# Mutations in a minibinder against gibberellin 20 oxidase

Target, gibberellin 20 oxidase from leotiomyceta (possibly a single domain): MESYFTICEGIALYIMSALELAMGLPKGCFHDRMLAVHGSELRLNRYPEIDIKDLNSGTVSRIWPHTDIGIITLLFQDTVGGLEIEDPDNLGHFEPVIRQGPSEMVVNISATLQRWSNDTLHAGVHQVTIPQEWKGKSEGVVSERYSVAYLAKADRKVSVGTLPEFVPADGTIKYKPISALEFQQERLSTAY

Starting minibinder, 64 residues: MTEEEKELLPEGQKSRIKRIIVRLDDLEKGDYGTIIIYYNKIELTLYFSLNEPGFSDVRVKRLN

Co-folded model of the target and the binder:
């Protein structure tokens, strides 16, 4: 029996290959780099129940809009709802992510992959806010929410600068090399 | 993937991936799954098995 972690490792490899095909990129440019990734982690997230009045006020959120710092995130969510992803074709507009089955994952492209790809791919902005069924309601308690996240993360000493395959003909390098650890520390020091 | 489906795929360009979904047929067996990518008004569906290399099938559908 394979562990959930091992299953997610395999799925992550397939996602890298899928992105190569979707974007018309050279076969293996992401997939082969994912094979060298050993810093990934699993995270169980719990969001306590919350009075709908607090969410409606706009001063409290379960998660404010953000991008993840890793390569990709594979997310299993429960049925409570509230996960939304920014529409990249209409910035500032978020669309709800509705779970359609118990074995469904939502995949977020994250900041390291955007950096590696020299902005060929863009990290997805997402949030957790008022669930769809609660919009327009003024009373009640939104249930606690659970999710399980597989965070594909580059090894701590690996560069998260633009990869050579993604330097365009004009030579523009948008992301200078720093280690994955340095990048994570910089991002986390501004957020806690 | 048919030649007609290949014509729907974008050429290497900056992409605003709208959504990526993975569905597994049976987590206990880990046999088969799909990856679904929405971008550029198309739906790209890729079929895989964790026990075999590569995609067993790839489908492309225009969303209008």
């Amino acid at each position: 029996m394979e562990s959930y972690f091992t299953i997610c490792e395999g799925i992550a490899l397939y996602i890298m290959s899928a992105l190569e095909l979707a974007m018309g990129l050279p076969k293996g440019c992401f997939h082969d780099r994912m094979l060298a990734v050993h810093g990934s982690e699993l995270r169980l997230n719990r969001y306590p129940e919350i009075d709908i009045k607090d969410l409606n006020s706009g001063t409290v959120s379960r998660i404010w809009p953000h991008t993840d710092i890793g390569i990709i995130t594979l997310l299993f969510q429960d049925t409570v709802g509230g996960l939304e992803i920014e529409d990249p074709d209409n910035l500032g507009h978020f669309e709800p992510v509705i779970r359609q089955g118990p074995s469904e994952m939502v995949v977020n492209i994250s900041a390291t992959l955007q950096r590696w790809s020299n902005d060929t791919l863009h990290a997805g902005v997402h949030q957790v806010t008022i669930p769809q069924e609660w919009k327009g309601k003024s009373e009640g308690v939104v249930s606690e929410r659970y999710s399980v996240a597989y965070l594909a993360k580059a090894d701590r000493k690996v560069s998260v600068g633009t990869l050579p395959e993604f330097v365009p003909a004009d030579g523009t390098i948008k992301y200078k090399p720093i280690s994955a650890l340095e990048f994570q520390q910089e991002r986390l020091s501004t957020a806690y | 993937m048919t030649e007609e489906e290949k014509e729907l795929l974008p050429e290497g360009q900056k992409s605003r991936i709208k959504r990526i979904i993975v569905r597994l047929d049976d987590l206990e067996k880990g046999d088969y799954g799909t990856i679904i990518i929405y971008y550029n008004k198309i739906e790209l569906t890729l079929y895989f098995s964790l026990n075999e290399p590569g995609f067993s099938d790839v489908r492309v559908k225009r969303l209008n």

The site comprises a largely nonpolar target helix (I7 to M23), the strand through E104 and V107, and an acidic patch around D87 and E95. The binder pairs its first strand with the target's and lays its sheet across the helix. All structures and binding effects described here are computed, not measured. Each candidate is compared with its parent, the best design so far.

## 1. I21→S + R23→N

Predicted affinity declines sharply, and the starting design remains the parent. Binder I21 packs on target E104 and V106, whereas serine reaches only E104. N23 gives up arginine's salt bridge to target E104 and hydrogen bond to Q100. Thinner coverage of the target strand may be responsible.

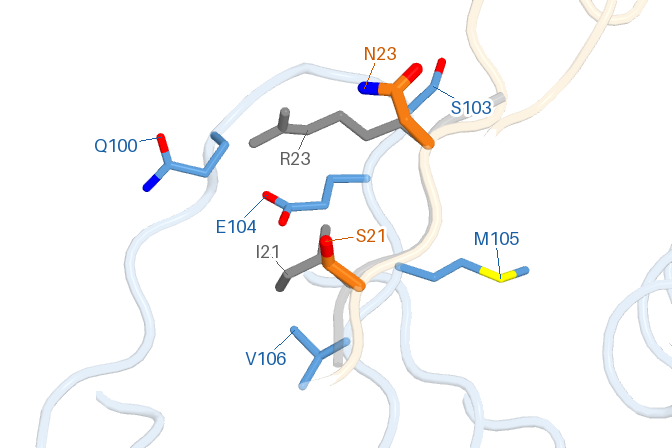
I21→S + R23→N near target Q100, E104 and V106, with old side chains gray, new ones orange and target residues blue. Throughout, dashed lines are the polar contacts of just the one model drawn; the description keeps to bonds found in a majority of the models.

## 2. G30→N + Y32→F + T34→I + S49→N

The prediction is a probable improvement, and all four mutations carry forward. Binder positions 32 and 34, previously without steady contact, now engage the target helix: F32 on I11, and I34 on Y14, I15 and A18. Binder N30 stays clear, while N49 loses a backbone hydrogen bond to target Y14. Nonpolar side chains meeting a nonpolar face plausibly explain the gain, though no mutation is isolated.

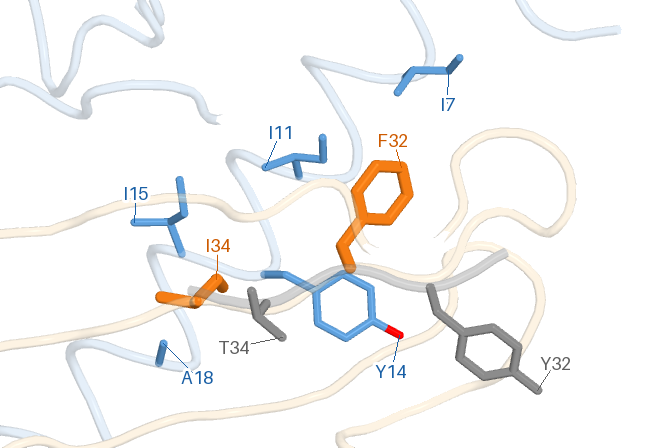
T34→I and Y32→F beside target I11, Y14, I15 and A18.

## 3. Y38→H + L50→Q

In the model, this pair seems to disfavor complex formation, so the parent stays. Binder Y38 packs on target A22 and hydrogen-bonds to its backbone; histidine does neither. Binder loop residue L50 covers target I7, G10 and Y14, but glutamine keeps only Y14. Both probably leave hydrophobic surface exposed.

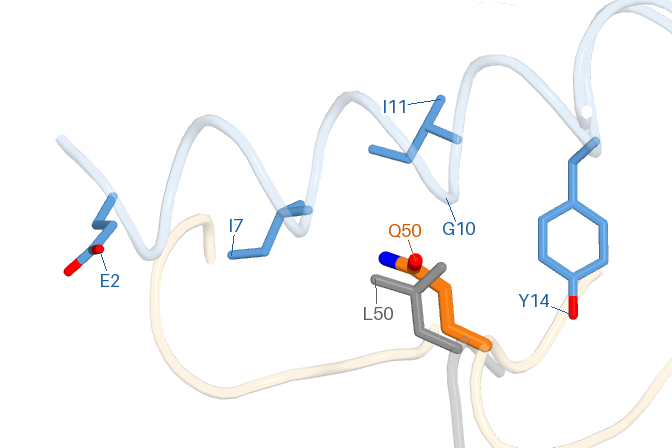
L50→Q beside target I7, G10 and Y14.

## 4. L24→T + Y38→F

These mutations strengthen the predicted association and enter the parent. Binder T24, just past the first strand, keeps the backbone hydrogen bond to target S103 but sheds leucine's packing. F38 still rests on target A22 without tyrosine's hydrogen bond. Elsewhere, binder Q13 gains target M23, and binder R23 gains a salt bridge to E104. The mutated residues only lose contacts, so the benefit may be indirect.

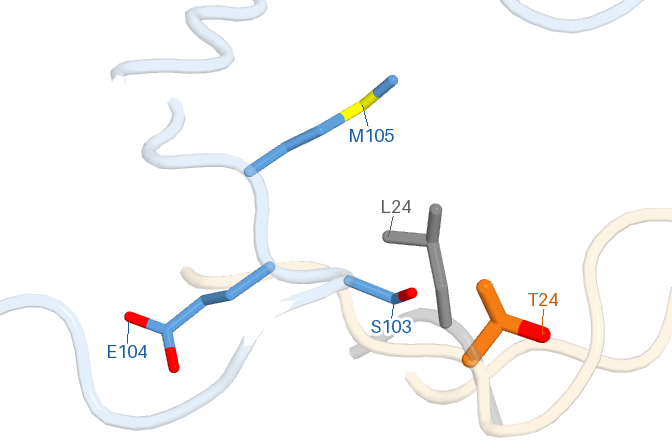
L24→T beside target S103, E104 and M105.

## 5. L44→M + F55→I

Computed affinity is much lower than the parent's, and the candidate is dropped. Binder M44, on the third strand, adds target L21 to its A22 contact. Binder F55 spans target Y14, S17 and A18, whereas I55 reaches only L21. Binder L9 and Q13 also lose contacts at the helix end. A branched side chain may be a poor substitute for the broad ring.

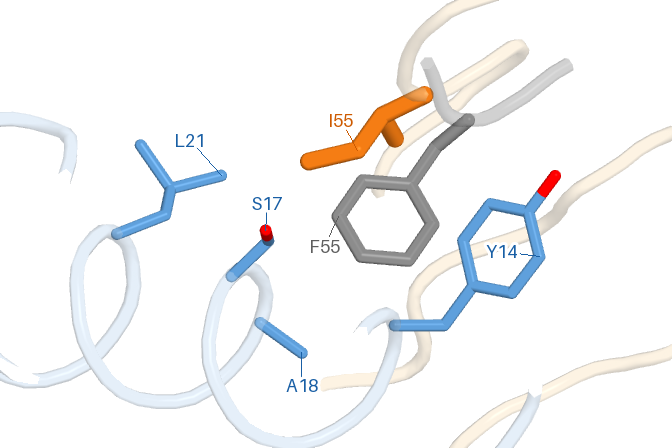
F55→I beside target Y14, S17, A18 and L21.

## 6. R16→Q + L44→D

This variant is predicted to be a severely compromised binder and is discarded. No reliable complex emerges, so its contacts are unknown. In the parent, binder R16 pairs with target D89, and L44 packs on target A22. Removing that charge pair or placing a carboxylate against the nonpolar helix could each be costly.

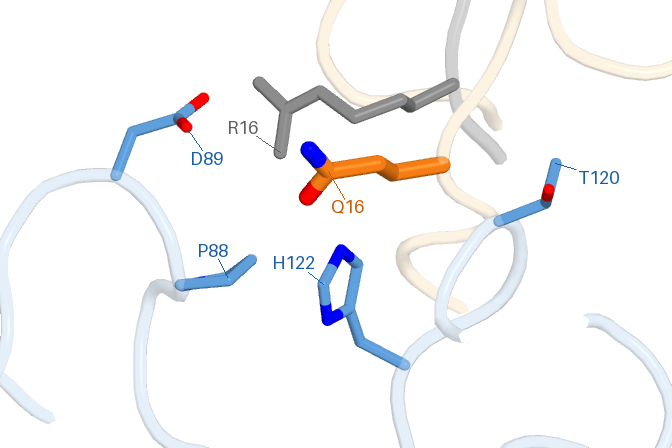
R16→Q near target P88 and D89.

## 7. R19→W + F38→L

Modelled affinity declines, leaving the parent unchanged. Binder R19 only grazes target V97, while tryptophan packs on I85, E95 and V97. However, L38 loses phenylalanine's contact with target A22, and binder Q13 leaves target L21 and M23. The new packing apparently does not offset losses at the helix end.

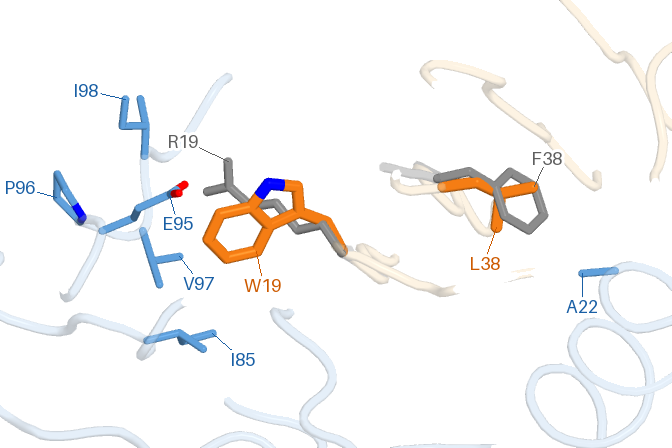
R19→W and F38→L with target A22, I85, E95 and V97.

## 8. I34→A + F38→Y

The model indicates a probable impairment, and neither mutation is kept. Binder Y38 recovers the hydrogen bond to target A22, but A34 loses isoleucine's contacts with target Y14, I15 and A18. Alanine is likely too short to fill this space, although the returning tyrosine may share the cost.

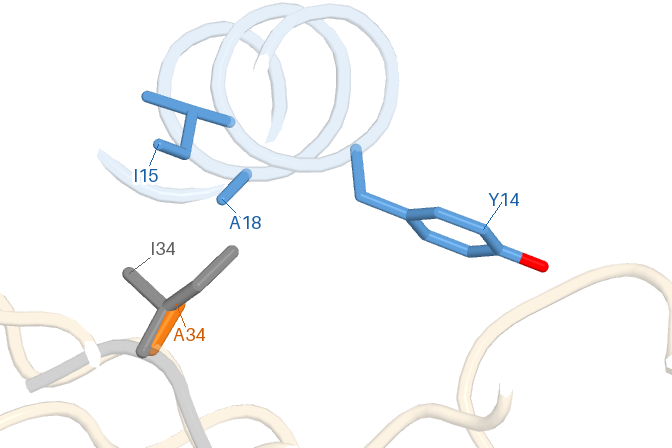
I34→A opposite target Y14, I15 and A18.

## 9. R23→H + E28→V

Predicted complex formation seems essentially unaffected, and the parent stands. Binder H23 loses the packing and salt bridge with target E104 and only brushes S103. Binder loop position 28 has no steady contact either way. The salt bridge thus looks dispensable, which tentatively implicates I21→S in candidate 1.

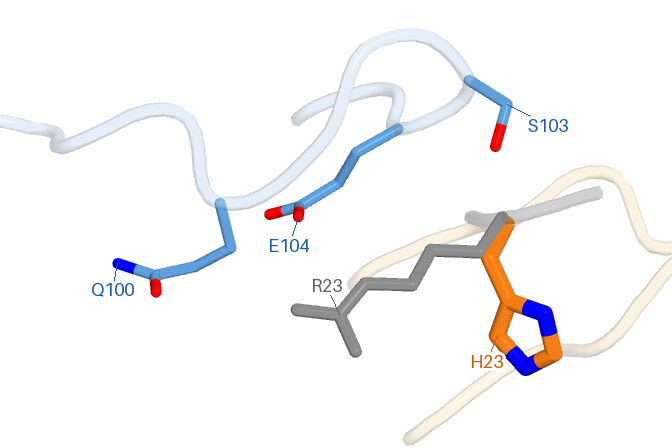
R23→H near target Q100, S103 and E104.

## 10. L9→A + R19→E + F32→D + F38→P

This combination greatly weakens the computed association and is set aside. The model finds no dependable binding arrangement. In the parent, binder L9 covers target L21, F32 covers I7 and I11, and F38 covers A22. The mutations shrink the first, put a charge in place of the second and introduce a strand-disrupting proline at the third, while binder E19 adds acid near the acidic patch. Any could contribute.

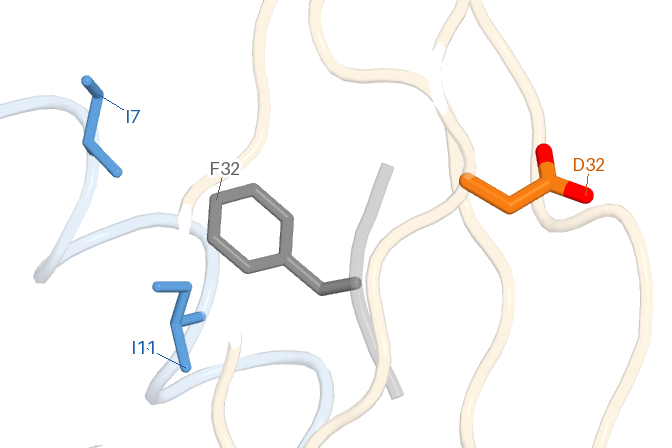
F32→D beside target I7 and I11, with the variant laid onto the parent's pose.

## 11. R19→K + E28→M + N30→H + E52→D

Expected affinity is far lower, so the parent is retained. Binder positions 19, 28 and 30 make marginal contact at most, before or after, and D52 preserves the backbone hydrogen bond to target Y14. Elsewhere, binder T24 loses its bond to target S103, and L9 and I36 leave the target helix. The mutated residues' own contacts do not explain so large a drop.

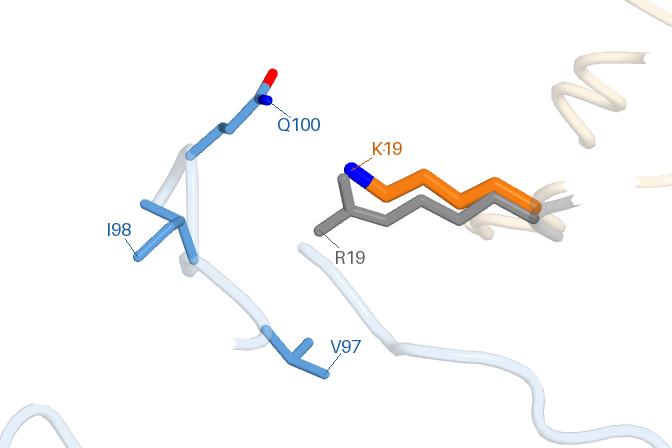
R19→K near target V97, I98 and Q100.

## 12. T24→L + F32→Y + I34→T + F38→Y

The variant behaves as a poorer binder in the prediction, and these reversions are not adopted. Binder L24 packs on target I11, but Y32, T34 and Y38 all lose steady contact with the target helix. This supports a preference for nonpolar side chains along the binder's second strand, without ranking the positions.

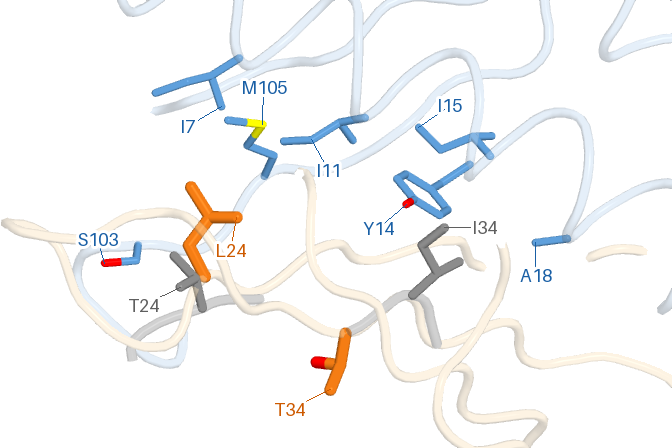
T24→L and I34→T with target I11, Y14, I15, A18 and S103.

## 13. T24→V + Y39→R

Predicted affinity holds about steady, and the parent is unchanged. Binder V24 keeps the backbone bond to target S103, as leucine and threonine do. Binder R39 preserves packing on target P88 and adds a salt bridge to D87, while binder R23 loses its bridge to E104. These changes may cancel, or exposed charge pairs may simply contribute little.

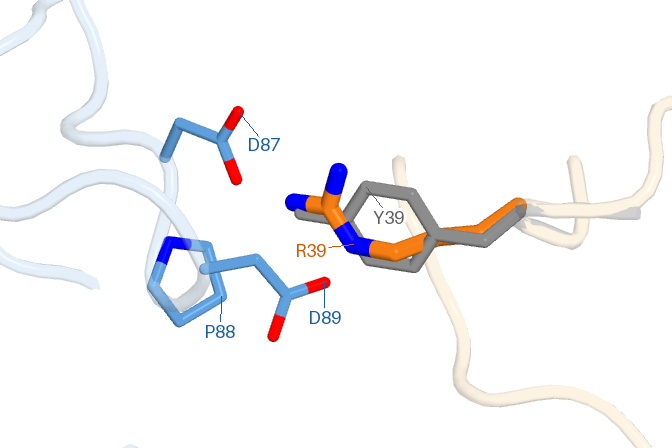
Y39→R beside target D87, P88 and D89.

## 14. Q13→M + R19→Y + R23→V + F48→Y

The computed result is a probable impairment, and the candidate is dropped. Binder M13 still packs on target M23 but cannot make glutamine's hydrogen bond to the L21 backbone. Binder Y19 gains target V97, V23 loses the E104 salt bridge, and Y48 keeps target Y14 but loses I11. Binder F32 and I36 also lose helix contacts, suggesting a looser fit there.

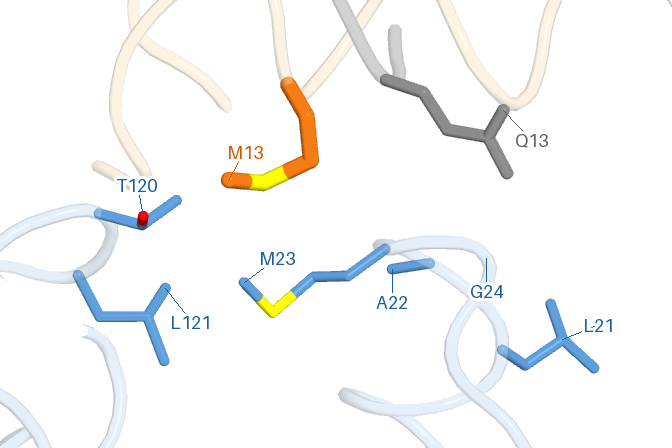
Q13→M beside target L21, A22 and M23.

## 15. L9→V + E28→A

This pair seems to disfavor the modelled complex, and the parent stays. In the binder's helix, L9 packs on target L21, whereas the shorter valine merely grazes A22. Binder I36 and F38 lose target A22 as well. Position 28 again makes no steady contact, so L9→V is the likelier cause.

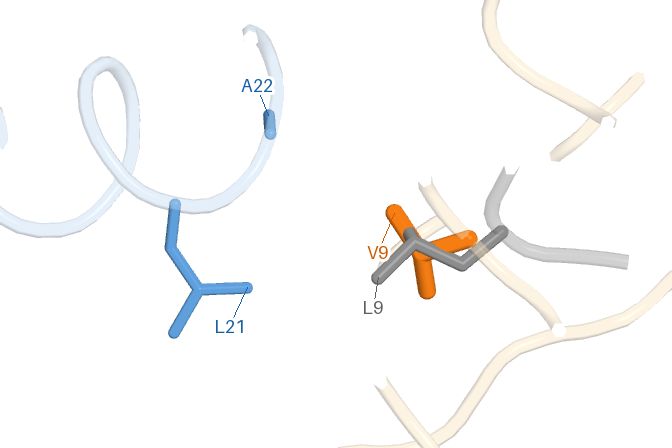
L9→V beside target L21 and A22.

## The resulting design and the target's preferences

The best design is candidate 4: MTEEEKELLPEGQKSRIKRIIVRTDDLEKNDFGIIIIFYNKIELTLYFNLNEPGFSDVRVKRLN

It carries L24→T + G30→N + Y32→F + T34→I + Y38→F + S49→N. Its interface is modelled with confidence, and its predicted binding is far better than the starting design's.

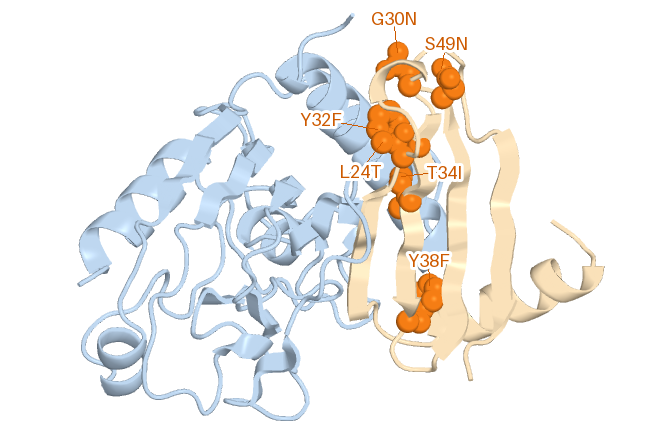
The final complex, with the target pale blue, the binder pale orange and side chains that differ from the start as orange spheres.

The predictions favor continuous hydrophobic coverage of the target helix, though mutations were always tested in groups. Binder F32, F48 and L50 cover the region around target I11; I34 and F55 meet Y14 and A18; and I36, F38, L44 and L9 cover the end at L21 and A22. These positions appear to need substantial nonpolar side chains, with binder Q13 supplying a hydrogen bond to the helix-end backbone.

At the target strand, the models favor backbone pairing from binder I20, V22 and T24 to target V107, M105 and S103, with isoleucine retained at binder position 21. Salt bridges from binder positions 23 and 39 appear optional, while that from R16 remains unresolved. The predictions argue against shortening the helix-facing side chains, making them polar or charged, or trading their packing for contacts at the edge of the site.